The target is an ester cyclase from Streptosporangiaceae.

Target sequence: MSDLWAVKRQLADALNEHNLEAVLEVFSPDAVLVSPFGVAEGHEQIGWMYEQVFRSFPDFQLIVWYEATACDAPMMVEWTATGTHLGPILLPDGREMEATNRPVTFRGTCASFVEDGKIKTHREYFDQLELYTQLGLGLAEVAS

Starting nanobody, numbered sequentially: EVQLVESGGGLVQAGGSLRLSCVASGIIIRNASLAWYRQPPGNERDWVATINPYRTVYADSVKGRFTVSRDNAKNTLYLQMNSLEPEDTATYYCWDLFNKIWGQGTLVTVSS

Folding the sequences together gives this model.
């Protein structure tokens, strides 16, 4: 059995290589990914979600701080993602926002539970407002 | 403190070549995610290319004509611009995606 943290490093490397097949190999076939974008169950949905990231940000890069926590059950890391908005992005209200060519840098954390050398549950936490304001969107007050 | 300083801009005839430099301090170029942007006169900044440790990505308008490279020993990012067109006239900026730092820019003018 390889080092449990090797799974997390494999995921980060695959994401940085934009290698969808390698990304999915890190996840169990029935894995669940939970993020501010929603829930993805299994390789088909997880693959579609990451494919959208690569489409929206062809220069996407993930920088992972593995030593930010001592917690390994679940395995927790802090990360920073960088990219340029060069492809369509799906907004929470269902609209597709066209590329703005704006750079983005946003931060988050994730927690991963590993079984049999693969990620079974993966939870992403990041500030959607940090992301969207860099794309030129803002908050609006809801009229009473 | 992170700083980026561009140089190498100037006047060049269409079809010519020019190499821009972006000297970095406060970061290690080898590990950085850096981009070139350009701002044509009277327009907003527009993305040209990104380089990070894993890949280099180019705007369609410059693919095959522009090449990004690094010199890790000099901590310098380069933009080699070939087959220049008048539409490439702009102030060119270096951008650090992680630290969100712009350089001051260097002007490139391409005459017909």
């Amino acid at each position: 059995m390889s080092d449990l943290w090797a799974v997390k490093r494999q995921l980060a490397d695959a994401l940085n290589e934009h290698n969808l097949e390698a990304v999915l190999e890190v996840f169990s076939p029935d894995a669940v990914l939970v993020s501010p974008f929603g829930v993805a169950e299994g390789h088909e949905q997880i693959g579609w979600m990451y494919e959208q990231v690569f489409r929206s940000f062809p220069d996407f890069q993930l920088i992972v701080w593995y030593e930010a926590t001592a917690c390994d059950a679940p395995m927790m890391v802090e990360w920073t993602a960088t990219g340029t908005h060069l492809g369509p992005i799906l907004l929470p209200d269902g609209r597709e926002m066209e590329a703005t060519n704006r750079p983005v840098t946003f931060r988050g954390t994730c927690a991963s539970f590993v079984e049999d050398g693969k990620i079974k549950t993966h939870r992403e936490y990041f500030d959607q407002l940090e992301l969207y304001t860099q794309l030129g969107l803002g908050l609006a007050e809801v009229a009473s | 403190e992170v700083q980026l300083v561009e140089s190498g801009g100037g006047l060049v005839q269409a079809g010519g070549s020019l190499r821009l430099s972006c000297v970095a301090s406060g970061i290690i170029i080898r590990n950085a995610s850096l981009a070139w942007y350009r701002q044509p006169p009277g327009n907003e900044r527009d993305w040209v290319a990104t380089i990070n440790p894993y890949r280099t990505v180019y705007a369609d308008s410059v693919k095959g004509r522009f090449t990004v490279s690094r010199d890790n020993a000099k901590n310098t990012l380069y933009l080699q611009m070939n087959s220049l067109e008048p539409e490439d006239t702009a102030t060119y900026y270096c951008w650090d995606l992680f630290n969100k730092i712009w350089g001051q820019g260097t002007l490139v003018t391409v005459s017909s």

All structures and binding effects described here come from computation, not measurement.

The first mutant changes Asn52 to Ile and Tyr54 to Thr in the binder's CDR2, and computed binding goes down sharply. In the starting design, Asn52 hydrogen-bonds to the backbone of target Asp59 and rests against Gln61, while Tyr54 lies against target Asn16. Isoleucine's side chain cannot make that bond and threonine has less reach, but the mutant cannot be reliably placed, so either could be responsible. The starting design remains the template, the best so far on which each mutant is built.

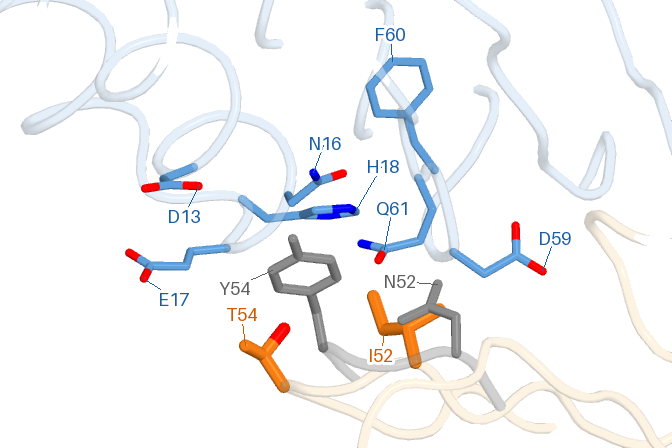
Asn52 to Ile and Tyr54 to Thr near target Asn16, Asp59 and Gln61, with old side chains gray, new ones orange and target residues blue. Here and below, any dashes link polar atoms that lie close in one sampled model; the text goes by what most predictions agree on, which may be fewer bonds.

Pro53 to Asn in CDR2, together with Phe98 to Leu in CDR3, is expected to help. Position 53 only grazes target Gln61 before and after, and leucine meets target Ile63 and Thr80 just as phenylalanine does. These contacts do not explain the gain. Both substitutions enter the template.

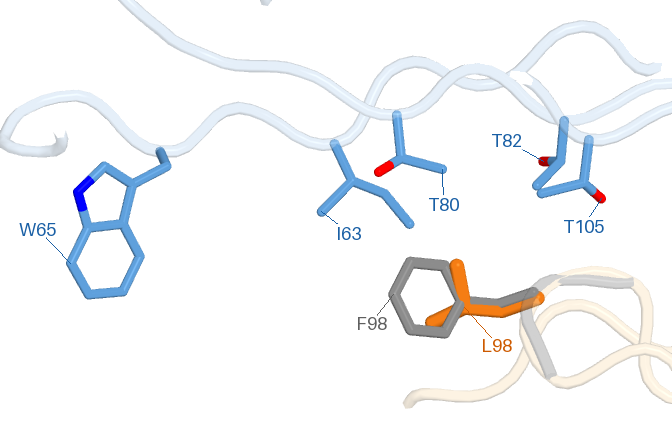
Phe98 to Leu beside target Ile63 and Thr80.

Changing the binder's new Asn53 to Thr leaves computed binding about the same. Threonine also just brushes target Gln61, suggesting that little depends on which small polar residue sits here. The template keeps Asn53.

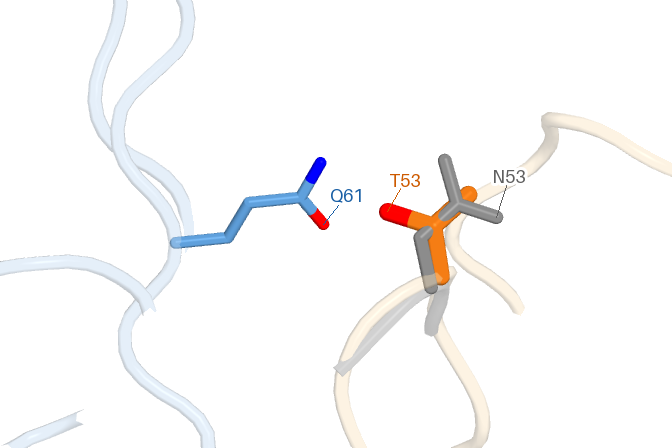
Asn53 to Thr beside target Gln61.

Asn52 to His, alone in CDR2, is predicted to diminish binding greatly. The mutant has no dependable modelled position on the target. Histidine can form hydrogen bonds, but its larger ring probably cannot reproduce asparagine's fit against the backbone of target Asp59.

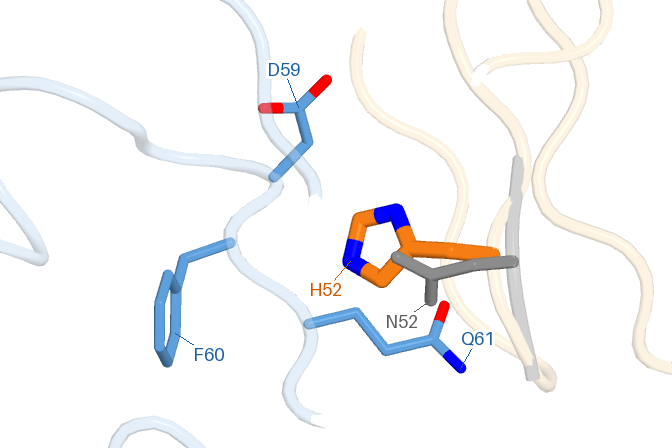
Asn52 to His, overlaid on the template's pose, near target Asp59, Phe60 and Gln61.

Combining Ser33 to Asp in CDR1 with Leu97 to Asp in CDR3 gives a far poorer predicted binder. In the template, Ser33 skims target Gln61 and Thr82, while Leu97 covers target Thr82 and Gly83 and bonds through its backbone to Thr105. The mutant's placement is uncertain. Burying a charge where leucine sat could be costly, as could bringing acidic groups near target Asp59.

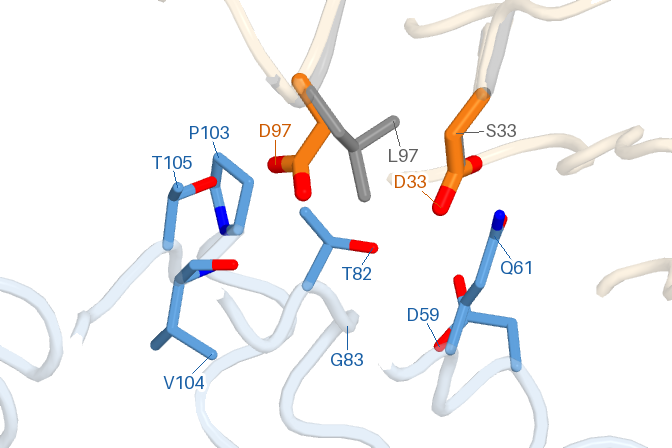
Ser33 to Asp and Leu97 to Asp, overlaid on the template's pose, near target Asp59, Thr82 and Gly83.

Asn31 to Asp and Ser33 to Pro, both in CDR1, are together predicted to boost binding. Position 31 makes no lasting contact in either form, but Pro33 settles against target Thr82, which serine only skims. That snugger contact from a nonpolar ring is a plausible cause, although neither substitution is tested alone. Both are carried forward.

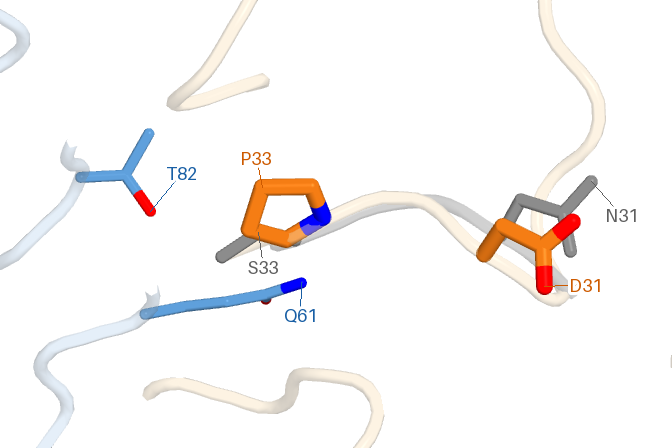
Asn31 to Asp and Ser33 to Pro, with target Gln61 and Thr82.

With Tyr54 to Met in CDR2 and Leu98 to Pro in CDR3, computed binding goes down steeply. Position 54 keeps target Asn16 but trades Gln61 for Glu17, and position 98 keeps target Ile63 but trades Thr80 for Thr82. Binder Thr50 and Asn52 even gain hydrogen bonds, to target Thr84 and Gln61 respectively. The contacts offer no clear reason for the drop, though proline may strain CDR3, or flexible methionine may be a poor stand-in for an aromatic ring.

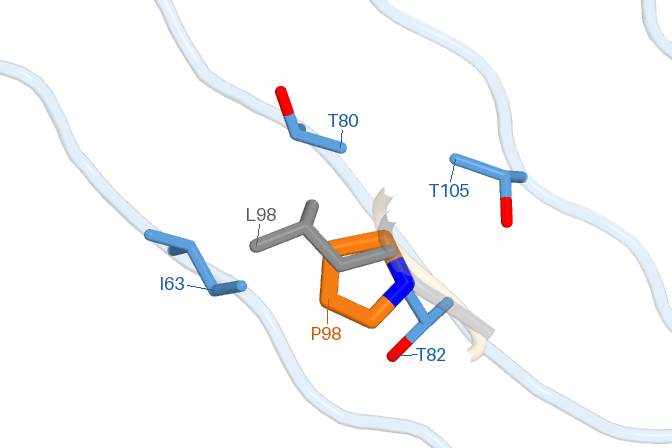
Leu98 to Pro near target Ile63, Thr80 and Thr82.

Leu97 to Val plus Leu98 to Ala in CDR3 is expected to hurt badly. Val97 retains target Thr82 and the backbone bond to Thr105 but no longer reaches Gly83. Ala98 gives up target Ile63 and Thr80 for faint contact with Thr82 and Thr105. The shorter side chains probably leave too much of this strand surface uncovered.

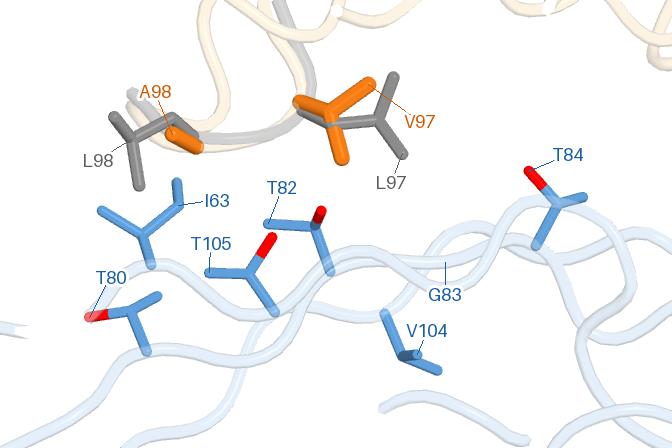
Leu97 to Val and Leu98 to Ala, with target Ile63, Thr80, Thr82, Gly83 and Thr105.

The next mutant pairs Arg55 to Tyr in CDR2 with Leu97 to Thr in CDR3, and is predicted to be very harmful. The template's Arg55 hydrogen-bonds to the backbones of target Asn16 and Glu17, and both bonds to and leans on His18. No trustworthy arrangement emerges for the mutant. Tyrosine presumably cannot replace arginine's fan of hydrogen-bond donors, and threonine offers less nonpolar surface than leucine.

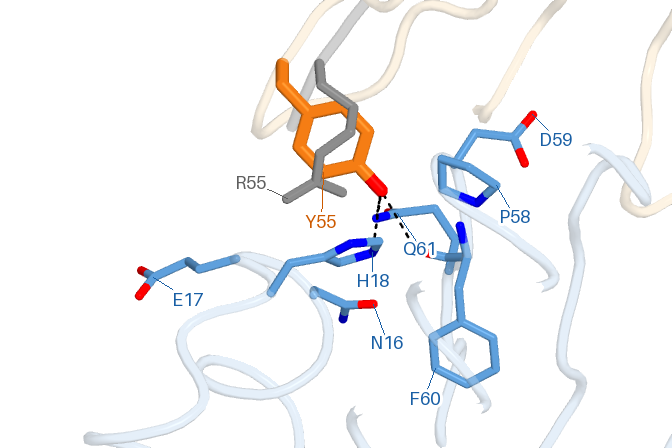
Arg55 to Tyr near target Asn16, Glu17 and His18.

On its own, binder Arg55 to Pro sends computed binding far down. Proline has no donor for the bonds to target Asn16, Glu17 and His18, and makes no persistent contact. Elsewhere, binder Pro33 leaves target Thr82, binder Tyr54 leaves target Gln61, and framework Asp46 loses its bond to target Asn101. This suggests that arginine helps seat the whole nanobody, though proline may also distort the loop.

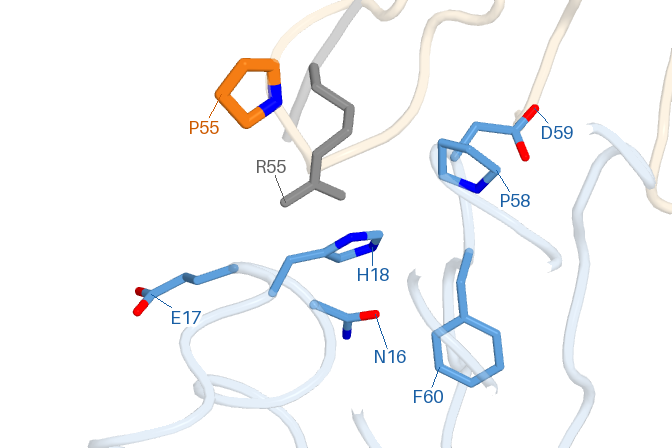
Arg55 to Pro, with target Asn16, Glu17 and His18.

Asn52 to Gly and Tyr54 to Phe in CDR2 make a much poorer predicted binder. Gly52 loses the bond to target Asp59 and hardly reaches Gln61, while Phe54 keeps target Asn16 and swaps Gln61 for Glu17. Binder Arg55 now rests on target Glu17 but loses its bonds to the Asn16 and Glu17 backbones. A new contact from binder Pro33 to target Ile63 and a bond from the backbone of binder Asn53 to target Gln61 apparently cannot make up for the disrupted network.

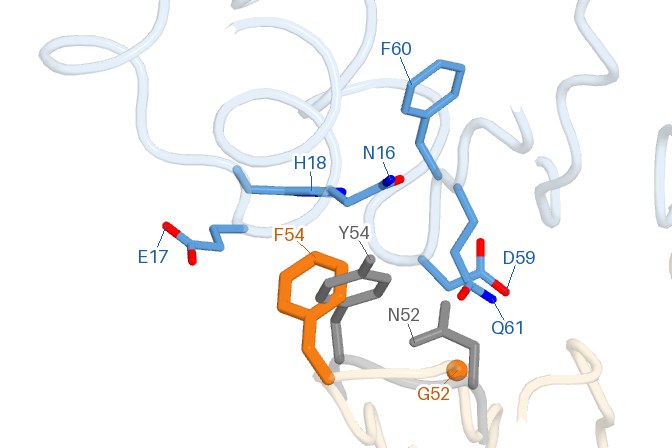
Asn52 to Gly and Tyr54 to Phe near target Asn16, Glu17, Asp59 and Gln61.

Leu97 to Phe in CDR3 is predicted to be helpful. Phenylalanine preserves the contacts with target Thr82 and Gly83 and the backbone bond to Thr105, and extends to Pro103. A broad ring likely suits the open surface over a glycine, and aromatic rings often sit well against proline. Meanwhile, binder Pro33 gains target Ile63 and binder Leu98 lets go of target Thr80. Phe97 joins the template.

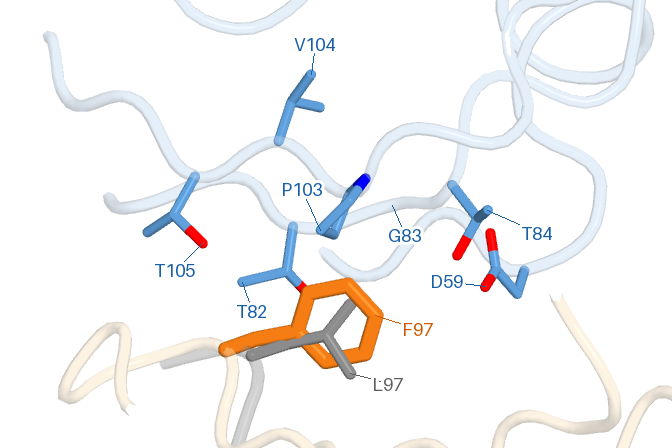
Leu97 to Phe, with target Thr82, Gly83, Pro103 and Thr105.

Ile29 to Val in CDR1 with Lys100 to Arg in CDR3 is predicted to be harmless, with no clear benefit. Position 29 has no stable contact either way. Arg100 keeps lysine's contact with target Thr105 and adds Gln134, and binder Arg55 gains a bond to the backbone of target Phe60. These additions seem to count for little, and the template is unchanged.

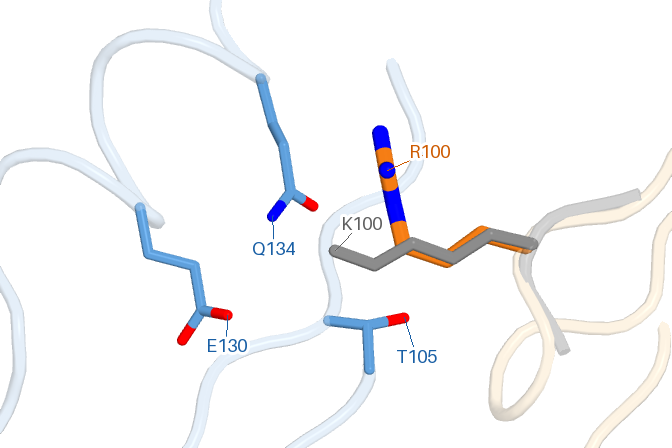
Lys100 to Arg near target Thr105, Glu130 and Gln134.

Changing Asn52 to Phe and Arg55 to Lys in CDR2 is predicted to diminish binding severely. Phe52 lies against target Gln61 and Ile63 without bonding to Asp59, and Lys55 keeps only the bond to the backbone of target Asn16. Framework Tyr37 and Trp47 gain contacts with target Thr84 and Asp59 respectively, but binder Pro33, Asp46 and Tyr54 lose theirs with target Thr82, Asn101 and Asn16. At least in this pairing, keeping the positive charge does not preserve arginine's network.

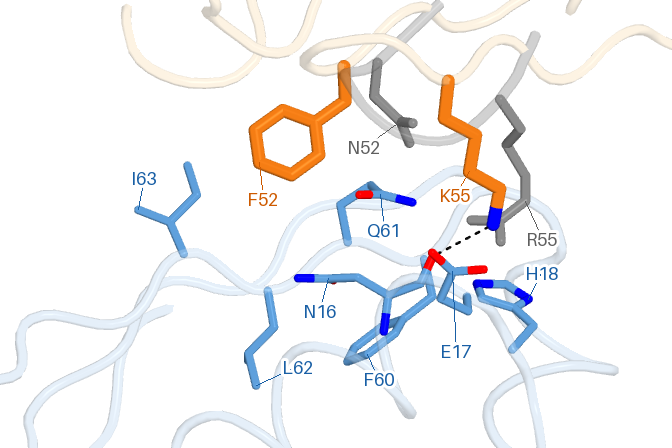
Asn52 to Phe and Arg55 to Lys, with target Asn16, Glu17, His18, Gln61 and Ile63.

Computed binding also goes down heavily with Tyr54 to Pro and Arg55 to Thr in CDR2.

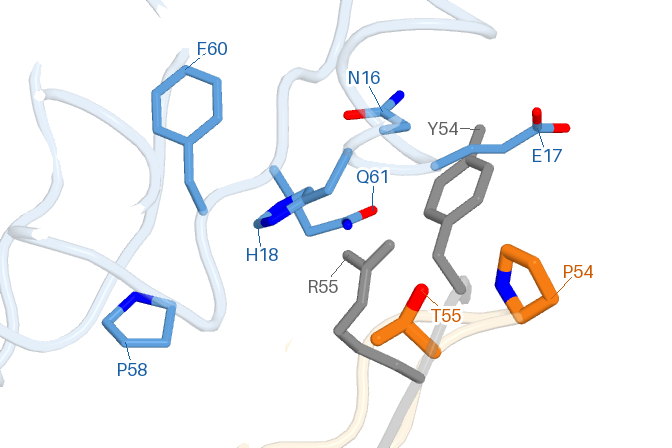
Tyr54 to Pro and Arg55 to Thr near target Asn16, Glu17, His18 and Gln61.

Lys100 to Tyr in CDR3 makes little difference to predicted binding. Tyrosine rests on target Thr105 as lysine does, while binder Thr50 gains a bond to target Thr84 and binder Pro33 slips off target Ile63. Position 100 appears not to need a positive charge. This contrasts with the preceding CDR2 mutant, where Pro54 has no lasting contact and Thr55 only grazes target Asn16 and Gln61, probably because both are too short, and binder Asn52 loses its bond to target Asp59. Neither mutant replaces the template.

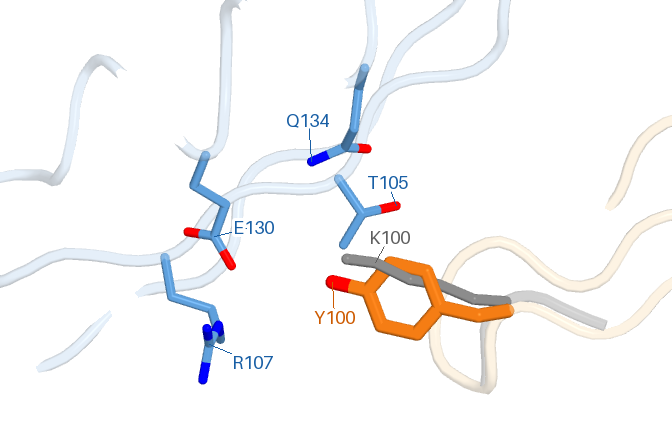
Lys100 to Tyr, with target Thr105, Arg107, Glu130 and Gln134.

The best design overall carries Asn31 to Asp, Ser33 to Pro, Pro53 to Asn, Leu97 to Phe and Phe98 to Leu. It is a far better predicted binder than the starting nanobody, and its interface is modelled with confidence.

Final sequence: EVQLVESGGGLVQAGGSLRLSCVASGIIIRDAPLAWYRQPPGNERDWVATINNYRTVYADSVKGRFTVSRDNAKNTLYLQMNSLEPEDTATYYCWDFLNKIWGQGTLVTVSS

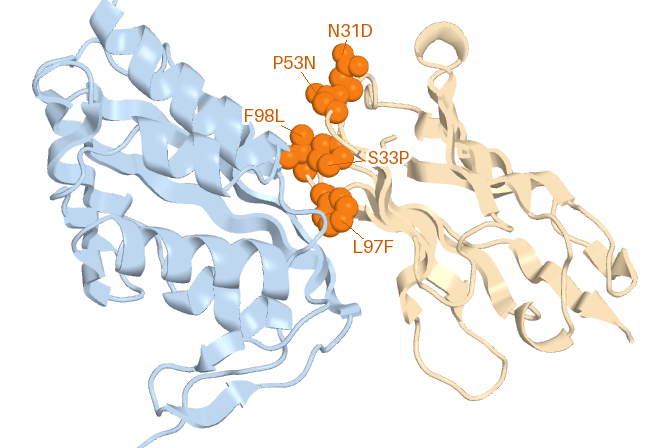
The final complex, with the target pale blue, the binder pale orange and side chains that differ from the start as orange spheres.

For this target, the predictions favor precise hydrogen bonding from CDR2: Asn52 for the backbone of target Asp59, and Arg55 for target Asn16, Glu17 and His18. Every mutant replacing either fares far worse. Binder Tyr54 also looks worth keeping, although it is only ever changed alongside another residue.

Over the target's strands, the predictions favor nonpolar coverage: Phe97 across target Thr82, Gly83 and Pro103, Leu98 on target Ile63, and Pro33 against target Ile63 and Thr82. Of these, only Phe97 has its benefit isolated. Binder Tyr37, Asp46, Trp47, Thr50, Val57 and Trp95 also contribute contacts but are untested, while positions 29, 53 and 100 tolerate some variation. The changes to avoid, mostly judged from paired substitutions, are small or polar residues at binder position 97, alanine or proline at 98, aspartate at 33, and anything that breaks the hydrogen bonds of Asn52 and Arg55.